Reading a nanobody against Imm1, one variant at a time

Target, the immunity protein Imm1 from Plantactinospora (possibly one domain of it): MVAVGWGSSRWRAVGDVAELDALLAGLAVISTGPQVVGLYPPRFLEPGFRPGGQPGLPSLQLGLGHPMRGFLYWAGPHPSLGYELELPSWPAEVERIEFDYGGDPITCGPKLASVTPGAVRDAALEYAATGLRPTRVHWRDS
Binder, a nanobody, as the starting template: EVQLVESGGGVVQPGGSLRLSCVASRINYRLDVVAWYRQTPGNQRDWLATIISAGLIGYADSVKGRFTVSRDNAKNTVYLQMNSLRPEDTALYYCRDRENGYWGQGTLVTVSS
Every structure and every outcome below is a computational prediction, and none comes from a binding assay. Residues are numbered sequentially along each chain, not by an antibody scheme.

1. Problem: Ile52, in the binder's CDR2, rests against the target's Val36, Tyr73, Tyr101 and Ile106. The variant carries one mutation, I52W. Classify its effect on binding to the target as increased, decreased or unchanged. Solution: Decreased, by prediction, so the template stays as it was. Trp52 still touches Tyr73, Tyr101 and Ile106 and gains a hydrogen bond to the target's Gln61, but the binder's Thr50 loses its hydrogen bond to Asp104 and its contact with Ile106. A likely reason is size: the larger Trp seems to disturb its neighbour.

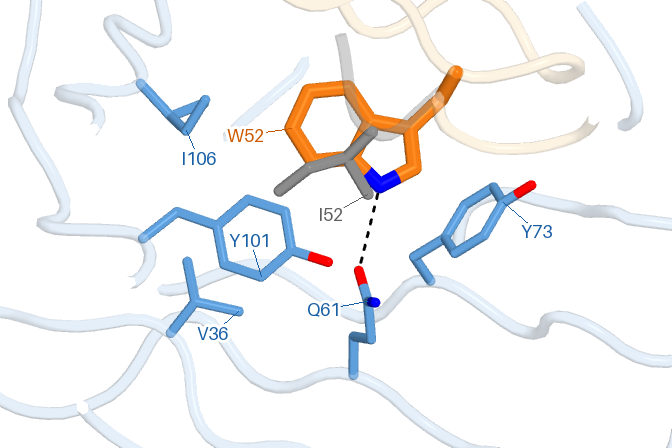
Close-up of I52W, with the old side chain in gray, the new one in orange and the target's Val36, Gln61, Tyr73, Tyr101 and Ile106 in blue. These views use one predicted model apiece and draw its polar contacts as dashes; a bond that most other predictions lack is treated as absent in the text.

2. Problem: Three mutations arrive together: Y29E in CDR1, L56Y in CDR2 and N100V in CDR3. In the template, Tyr29 lies on the target's Gly52 and Gly53, Leu56 nestles among Phe71, Tyr73 and Ile106, and Asn100 touches Arg50 while its side chain hydrogen-bonds the backbone of Gly52. Can you tell me whether the set improves or worsens binding? Solution: It is predicted to worsen it, by a wide margin, and the template is kept. The model finds no placement it can trust, so there are no new contacts to read. Y29E may hurt by trading an aromatic ring for a charge, but the three mutations cannot be separated.

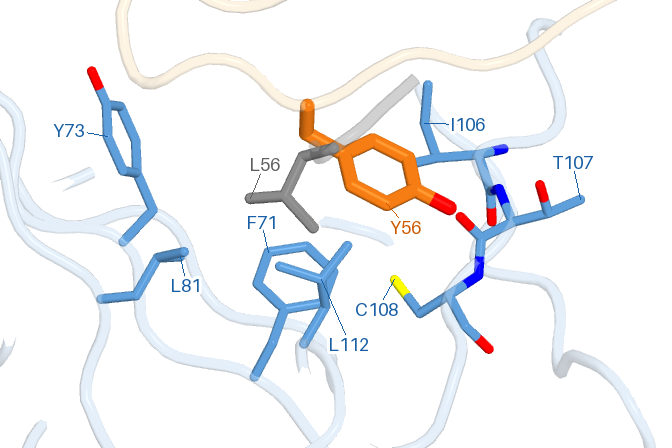
Close-up of L56Y, laid onto the earlier design's pose, with the target's Phe71, Tyr73, Leu81, Ile106, Thr107, Cys108 and Leu112.

3. Problem: Glu99, in CDR3, hydrogen-bonds the target's Tyr40. The variant is E99Q, which swaps a negative charge for a neutral group of nearly the same size. What's the verdict? Solution: Favourable: binding is predicted to improve, and E99Q joins the template. Gln99 keeps the hydrogen bond to Tyr40 and also touches the target's Trp11. The whole pose shifts a little, and Arg30 now hydrogen-bonds Ser59. Glu99 had no positively charged partner among its contacts, so shedding an unpaired charge is a plausible reason.

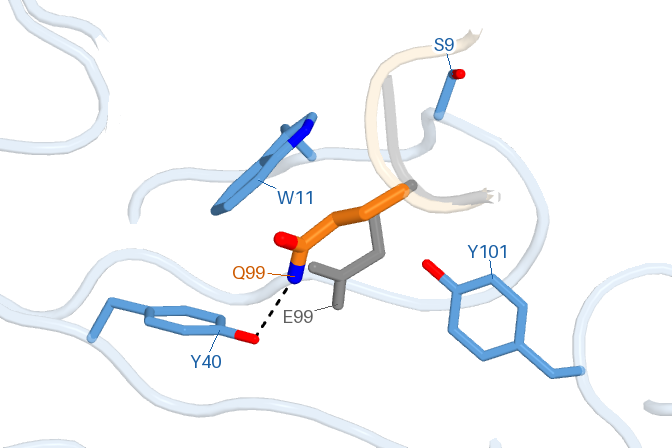
Close-up of E99Q, the old binder laid onto the new pose, with the target's Ser9, Trp11, Tyr40 and Tyr101.

4. Problem: Two CDR2 residues become serine: T50S and A54S. Thr50 hydrogen-bonds the target's Asp104 and also touches Ile106. Ala54 sits against Phe71 and Tyr73, and its backbone hydrogen-bonds Gln61. Sort the pair into one of three bins: stronger binder, weaker binder or no change. Solution: Weaker binder, by prediction and by a large step, so the template is unchanged. No dependable pose emerges. Ser50 keeps a hydroxyl but loses a methyl group, while Ser54 puts a polar group beside two aromatic rings. Either could matter, and the pair does not say which.

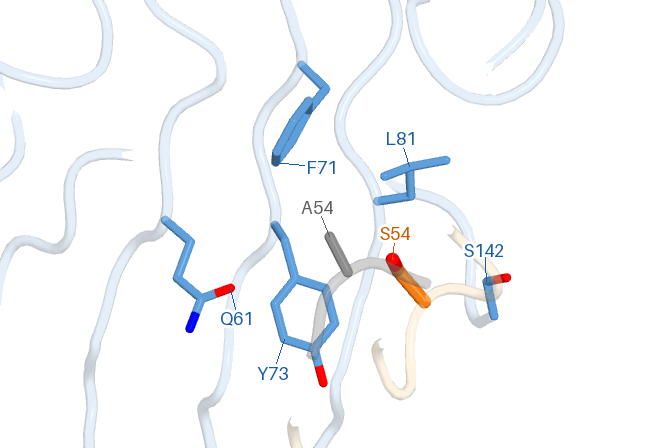
Close-up of A54S, with the target's Gln61, Phe71, Tyr73, Leu81 and Ser142.

5. Problem: The variant combines R30Q and V33L in CDR1 with R98L in CDR3. Arg30 touches the target's Phe44, Pro51 and Gly52 and hydrogen-bonds Ser59. Val33 leans on Tyr101. Arg98 also meets Tyr101, forms a salt bridge with Asp104 and hydrogen-bonds the backbone of Gly102. Classify the effect on binding as increased, decreased or unchanged. Solution: Decreased, and strongly so in the prediction; the template stands. The complex has no reliable modelled arrangement. R98L removes the positive charge that pairs with Asp104, which is a reasonable suspect, though the other two mutations may share the blame.

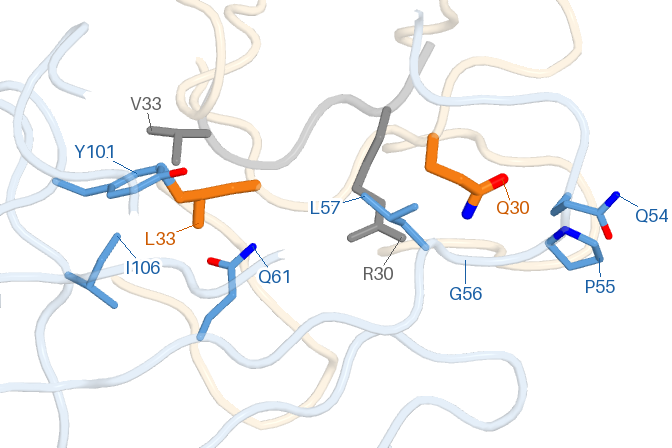
Close-up of R30Q and V33L, with the target's Gln54, Pro55, Gly56, Leu57, Gln61, Tyr101 and Ile106.

6. Problem: Thr50 is mutated alone, as T50V. The two side chains are close in size, but valine has no hydroxyl. In the template, Thr50 hydrogen-bonds the target's Asp104 and rests on Asp104 and Ile106. Can you tell me whether T50V improves or worsens binding? Solution: It worsens it, by a large predicted margin, and Thr50 is retained. The model offers no credible pose. Since this is a single mutation, the loss belongs to it, and the likeliest reason is that valine cannot hydrogen-bond Asp104.

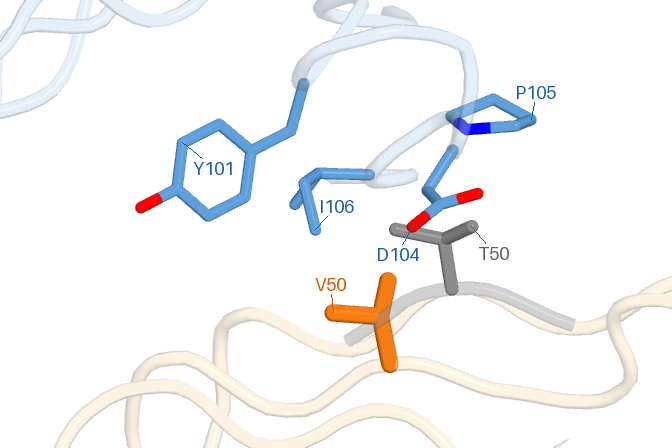
Close-up of T50V, with the target's Tyr101, Asp104, Pro105 and Ile106.

7. Problem: Gly58, at the end of CDR2, only grazes the target's Pro105 and Ile106. The variant is G58I, which places a bulky, greasy side chain there. What's the verdict? Solution: Unfavourable, with much weaker binding predicted, so glycine stays in the template. The modelled complex loses its well-defined pose. Ile106 might seem to welcome another greasy neighbour, but the simplest inference is that this spot has no room for a large side chain.

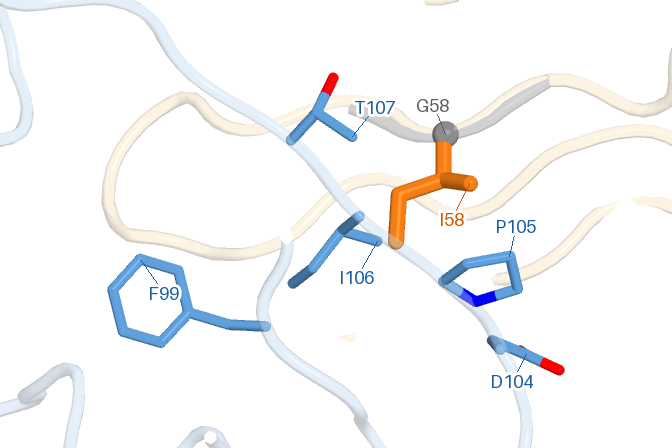
Close-up of G58I, laid onto the earlier design's pose, with the target's Phe99, Asp104, Pro105, Ile106 and Thr107.

8. Problem: The mutations are N28Y and R30V in CDR1 and L56W in CDR2. Asn28 hydrogen-bonds Gly52 and Gly53 of the target, backbone to backbone. Arg30 touches Phe44, Pro51 and Gly52 and hydrogen-bonds Ser59. Leu56 fits among Phe71, Phe99, Ile106, Thr107, Cys108 and Leu112. Stronger binder, weaker binder or no change: which bin? Solution: Weaker binder, by prediction, and the template is kept. Tyr28 lies on Gly52 and Gly53, but Val30 has no lasting contact with the target and Trp56 keeps only Leu112. Trp may be too large for the space Leu56 filled, though the set does not isolate it.

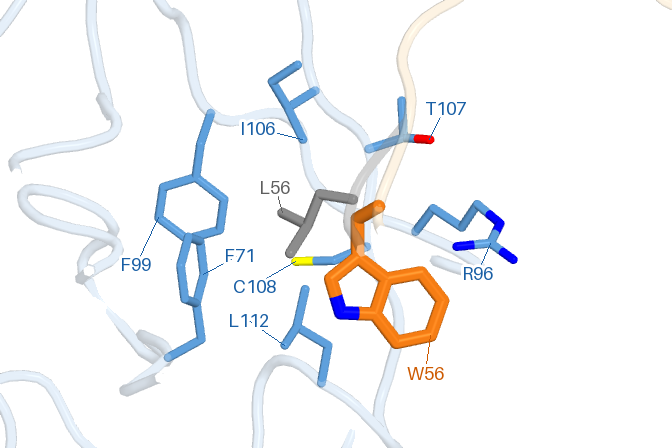
Close-up of L56W, with the target's Phe71, Arg96, Phe99, Ile106, Thr107, Cys108 and Leu112.

9. Problem: R26Q in CDR1 is paired with L56G in CDR2. Arg26 skims the target's Arg50, while Leu56 has the same broad greasy contacts as in the previous problem. Classify the effect of the pair on binding as increased, decreased or unchanged. Solution: Increased, by prediction, and both mutations enter the template. Gln26 now rests against Arg50, whereas Gly56 only brushes Ile106, Thr107, Cys108 and Leu112. R26Q may help by removing a positive charge that faces another one. The contacts do not explain why giving up Leu56 is tolerated, and the pair leaves each mutation's share unknown.

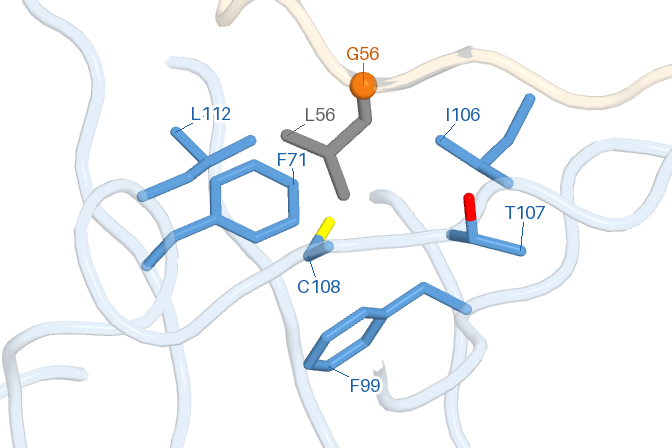
Close-up of L56G, with the target's Phe71, Phe99, Ile106, Thr107, Cys108 and Leu112.

10. Problem: Asn28, in CDR1, now touches the target's Gly53 and Pro55, and Gly56, in CDR2, makes only light contact. The variant combines N28G with G56L, which restores the original leucine. Can you tell me whether it improves or worsens binding? Solution: It is predicted to worsen it, so the template keeps Asn28 and Gly56. Leu56 regains Phe71, Tyr73 and Ile106, while Gly28 just skims Gly53. Arg30 loses its hydrogen bond to Ser59, and Arg98 loses one to Ser8. These mixed changes do not clearly account for the outcome.

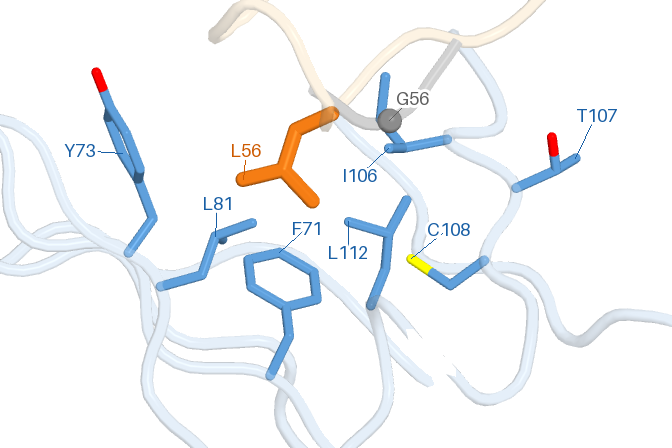
Close-up of G56L, with the target's Phe71, Tyr73, Leu81, Ile106, Thr107, Cys108 and Leu112.

11. Problem: N28G and G56L return, now with V33A, also in CDR1. Asn28 and Gly56 start from the contacts just described, and Val33 leans on the target's Tyr101. What's the verdict on the trio? Solution: Favourable: binding is predicted to improve, and all three mutations join the template. Ala33 still meets Tyr101, Leu56 reaches Phe71, Phe99, Ile106, Thr107 and Cys108, and Ile52 now touches Tyr101. Only V33A separates this variant from the previous one, so it makes the difference in this setting, perhaps because the smaller side chain fits better beside the ring.

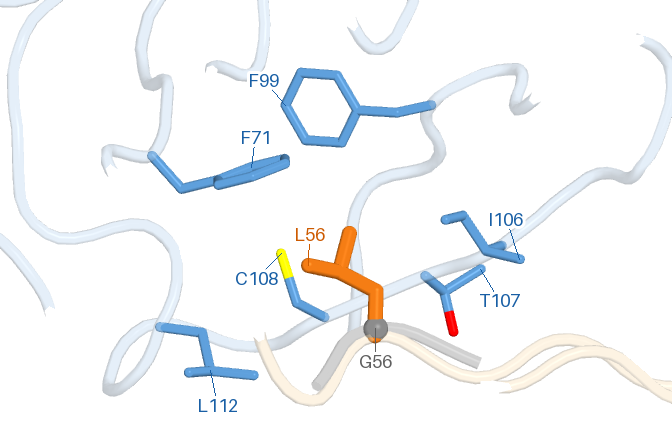
Close-up of G56L, with the target's Phe71, Phe99, Ile106, Thr107, Cys108 and Leu112.

12. Problem: The set is Y29A in CDR1, A54S in CDR2 and R98M in CDR3. Tyr29 covers the target's Gly52 and Gly53, and Ala54 sits against Phe71 and Tyr73. Arg98 touches Tyr101, hydrogen-bonds the backbone of Gly102 and forms a salt bridge with Asp104. Sort the set into a bin: stronger binder, weaker binder or no change. Solution: Weaker binder, with a large predicted loss, so none of the three is adopted. The model no longer places the binder with any certainty. Methionine is long like arginine but uncharged, so it cannot pair with Asp104; that may contribute, but the set does not prove it.

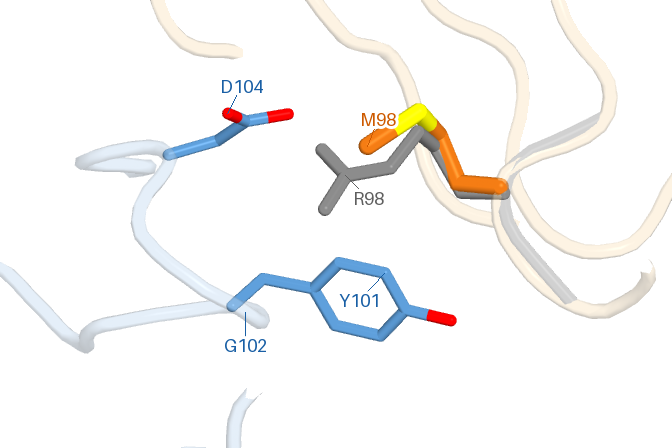
Close-up of R98M, laid onto the earlier design's pose, with the target's Tyr101, Gly102 and Asp104.

13. Problem: Gly58 is mutated again, this time to a small polar residue, as G58S. The glycine still only grazes the target's Pro105 and Ile106. Classify the effect on binding as increased, decreased or unchanged. Solution: Decreased, by a wide predicted margin; the template holds. Ser58 does gain contacts, touching Ile106 and hydrogen-bonding Thr107. Meanwhile Trp47 loses its hydrogen bond to Asp104, Thr50 loses its contact with that residue, and Ala54 leaves Phe71. Even a small side chain here seems to crowd the neighbours.

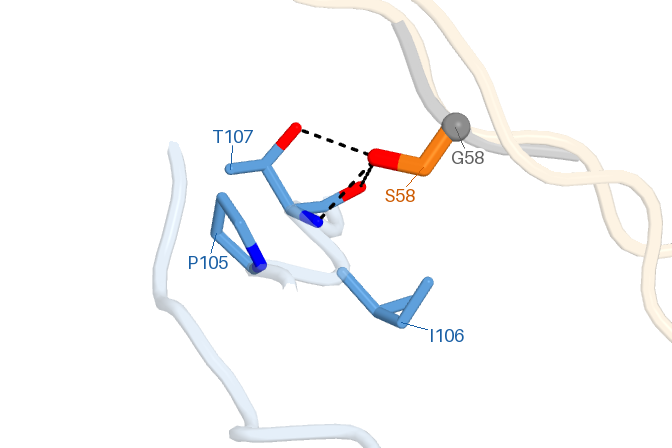
Close-up of G58S, the old binder laid onto the new pose, with the target's Pro105, Ile106 and Thr107.

14. Problem: G58S is tried together with Y102I in CDR3. Gly58 is as before, and Tyr102 hydrogen-bonds the target's Arg50. Can you tell me whether the pair improves or worsens binding? Solution: It worsens it, again by a large predicted margin, and the template is unchanged. Ser58 makes the same new contacts as before, with similar losses around it, while Ile102 has no stable contact with the target. Isoleucine cannot replace the hydrogen bond to Arg50, but G58S alone already brings a large loss, so the cost of Y102I remains unclear.

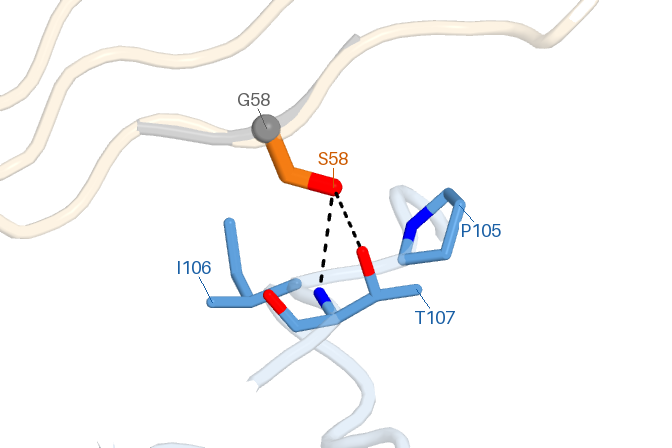
Close-up of G58S, the old binder laid onto the new pose, with the target's Pro105, Ile106 and Thr107.

15. Problem: Three modest trims come together: I52V and I57V in CDR2 and N100S in CDR3. Ile52 rests on the target's Tyr101 and Ile106, the backbone of Ile57 hydrogen-bonds Thr107, and Asn100 skims Arg50, Pro51 and Gly52. What's the verdict? Solution: Unfavourable, with weaker binding predicted, so the template keeps all three residues. Val52 and Val57 hold the same listed contacts, and Ser100 loses only its light touch on Arg50. The contacts hardly explain the drop; slightly less greasy surface is one possibility.

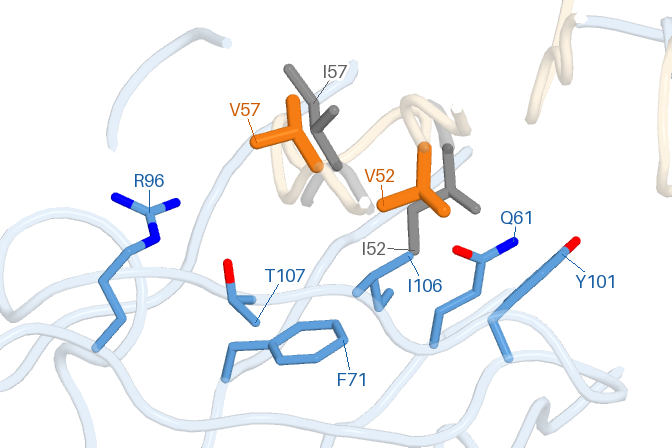
Close-up of I57V and I52V, with the target's Gln61, Phe71, Arg96, Tyr101, Ile106 and Thr107.

16. Problem: Two neighbours in CDR1 change, G28S and Y29V. Gly28 lightly touches the target's Gly52 and Pro55, while Tyr29 lies on Gly52 and Gly53. Stronger binder, weaker binder or no change? Solution: Weaker binder, by prediction, and neither mutation is kept. Ser28 and Val29 both just skim Gly52 and Gly53, Arg30 loses Pro55, and Gln99 loses Pro51. Valine lacks the broad aromatic ring of tyrosine, which may explain the thinner contact, although G28S could also play a part.

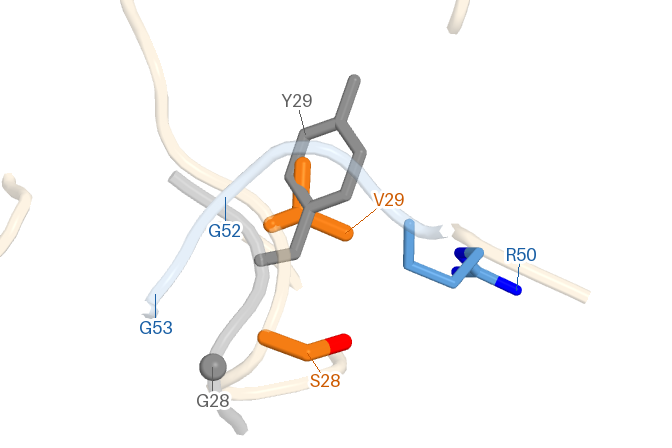
Close-up of Y29V and G28S, the old binder laid onto the new pose, with the target's Arg50, Gly52 and Gly53.

The best design overall is the variant from problem 11. It differs from the start by R26Q, N28G, V33A and E99Q, has its original Leu56 back, and is predicted to bind far better than the start: EVQLVESGGGVVQPGGSLRLSCVASQIGYRLDAVAWYRQTPGNQRDWLATIISAGLIGYADSVKGRFTVSRDNAKNTVYLQMNSLRPEDTALYYCRDRQNGYWGQGTLVTVSS

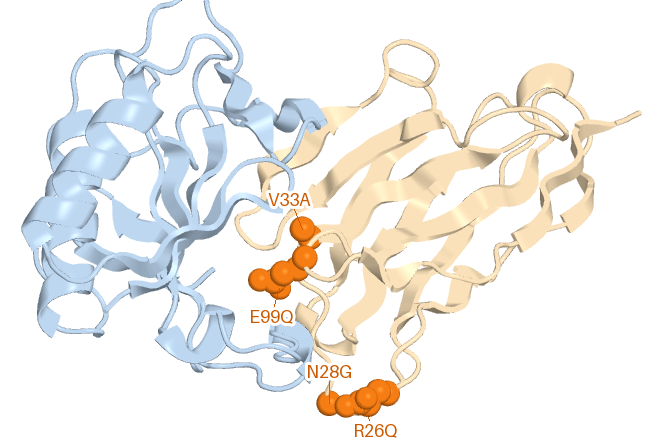
The whole final complex, with the target in pale blue, the binder in pale orange and the side chains that differ from the start as orange spheres.

What does this target want from a binder? The clearest answers come from mutations tested alone. The predictions favor Thr50, whose hydroxyl can hydrogen-bond the target's Asp104, and glycine at position 58, where both a large and a small side chain bring large losses. They favor neutral Gln99 over Glu99, and, in the setting of Gly28 and Leu56, Ala33 over Val33 beside Tyr101.

Other lessons rest on grouped mutations and stay tentative. A positive charge at position 98 suits Asp104, and both sets that remove it fare far worse. An aromatic Tyr29 suits the flat patch at Gly52 and Gly53; the sets replacing it all lose. Ile52 looks well sized, since Trp alone is worse and Val is worse in company. Ala54 seems best left small and nonpolar. Position 56 is unsettled: leucine fills the greasy pocket around Phe71 and Ile106 in the best design, yet glycine also appears in an improved one, while the sets with Tyr or Trp lose. Gln26 may ease a clash of charges with Arg50.

What the predictions favor avoiding is bulk at position 52, any side chain at position 58, the loss of the hydroxyl at position 50, and an unpaired negative charge at position 99.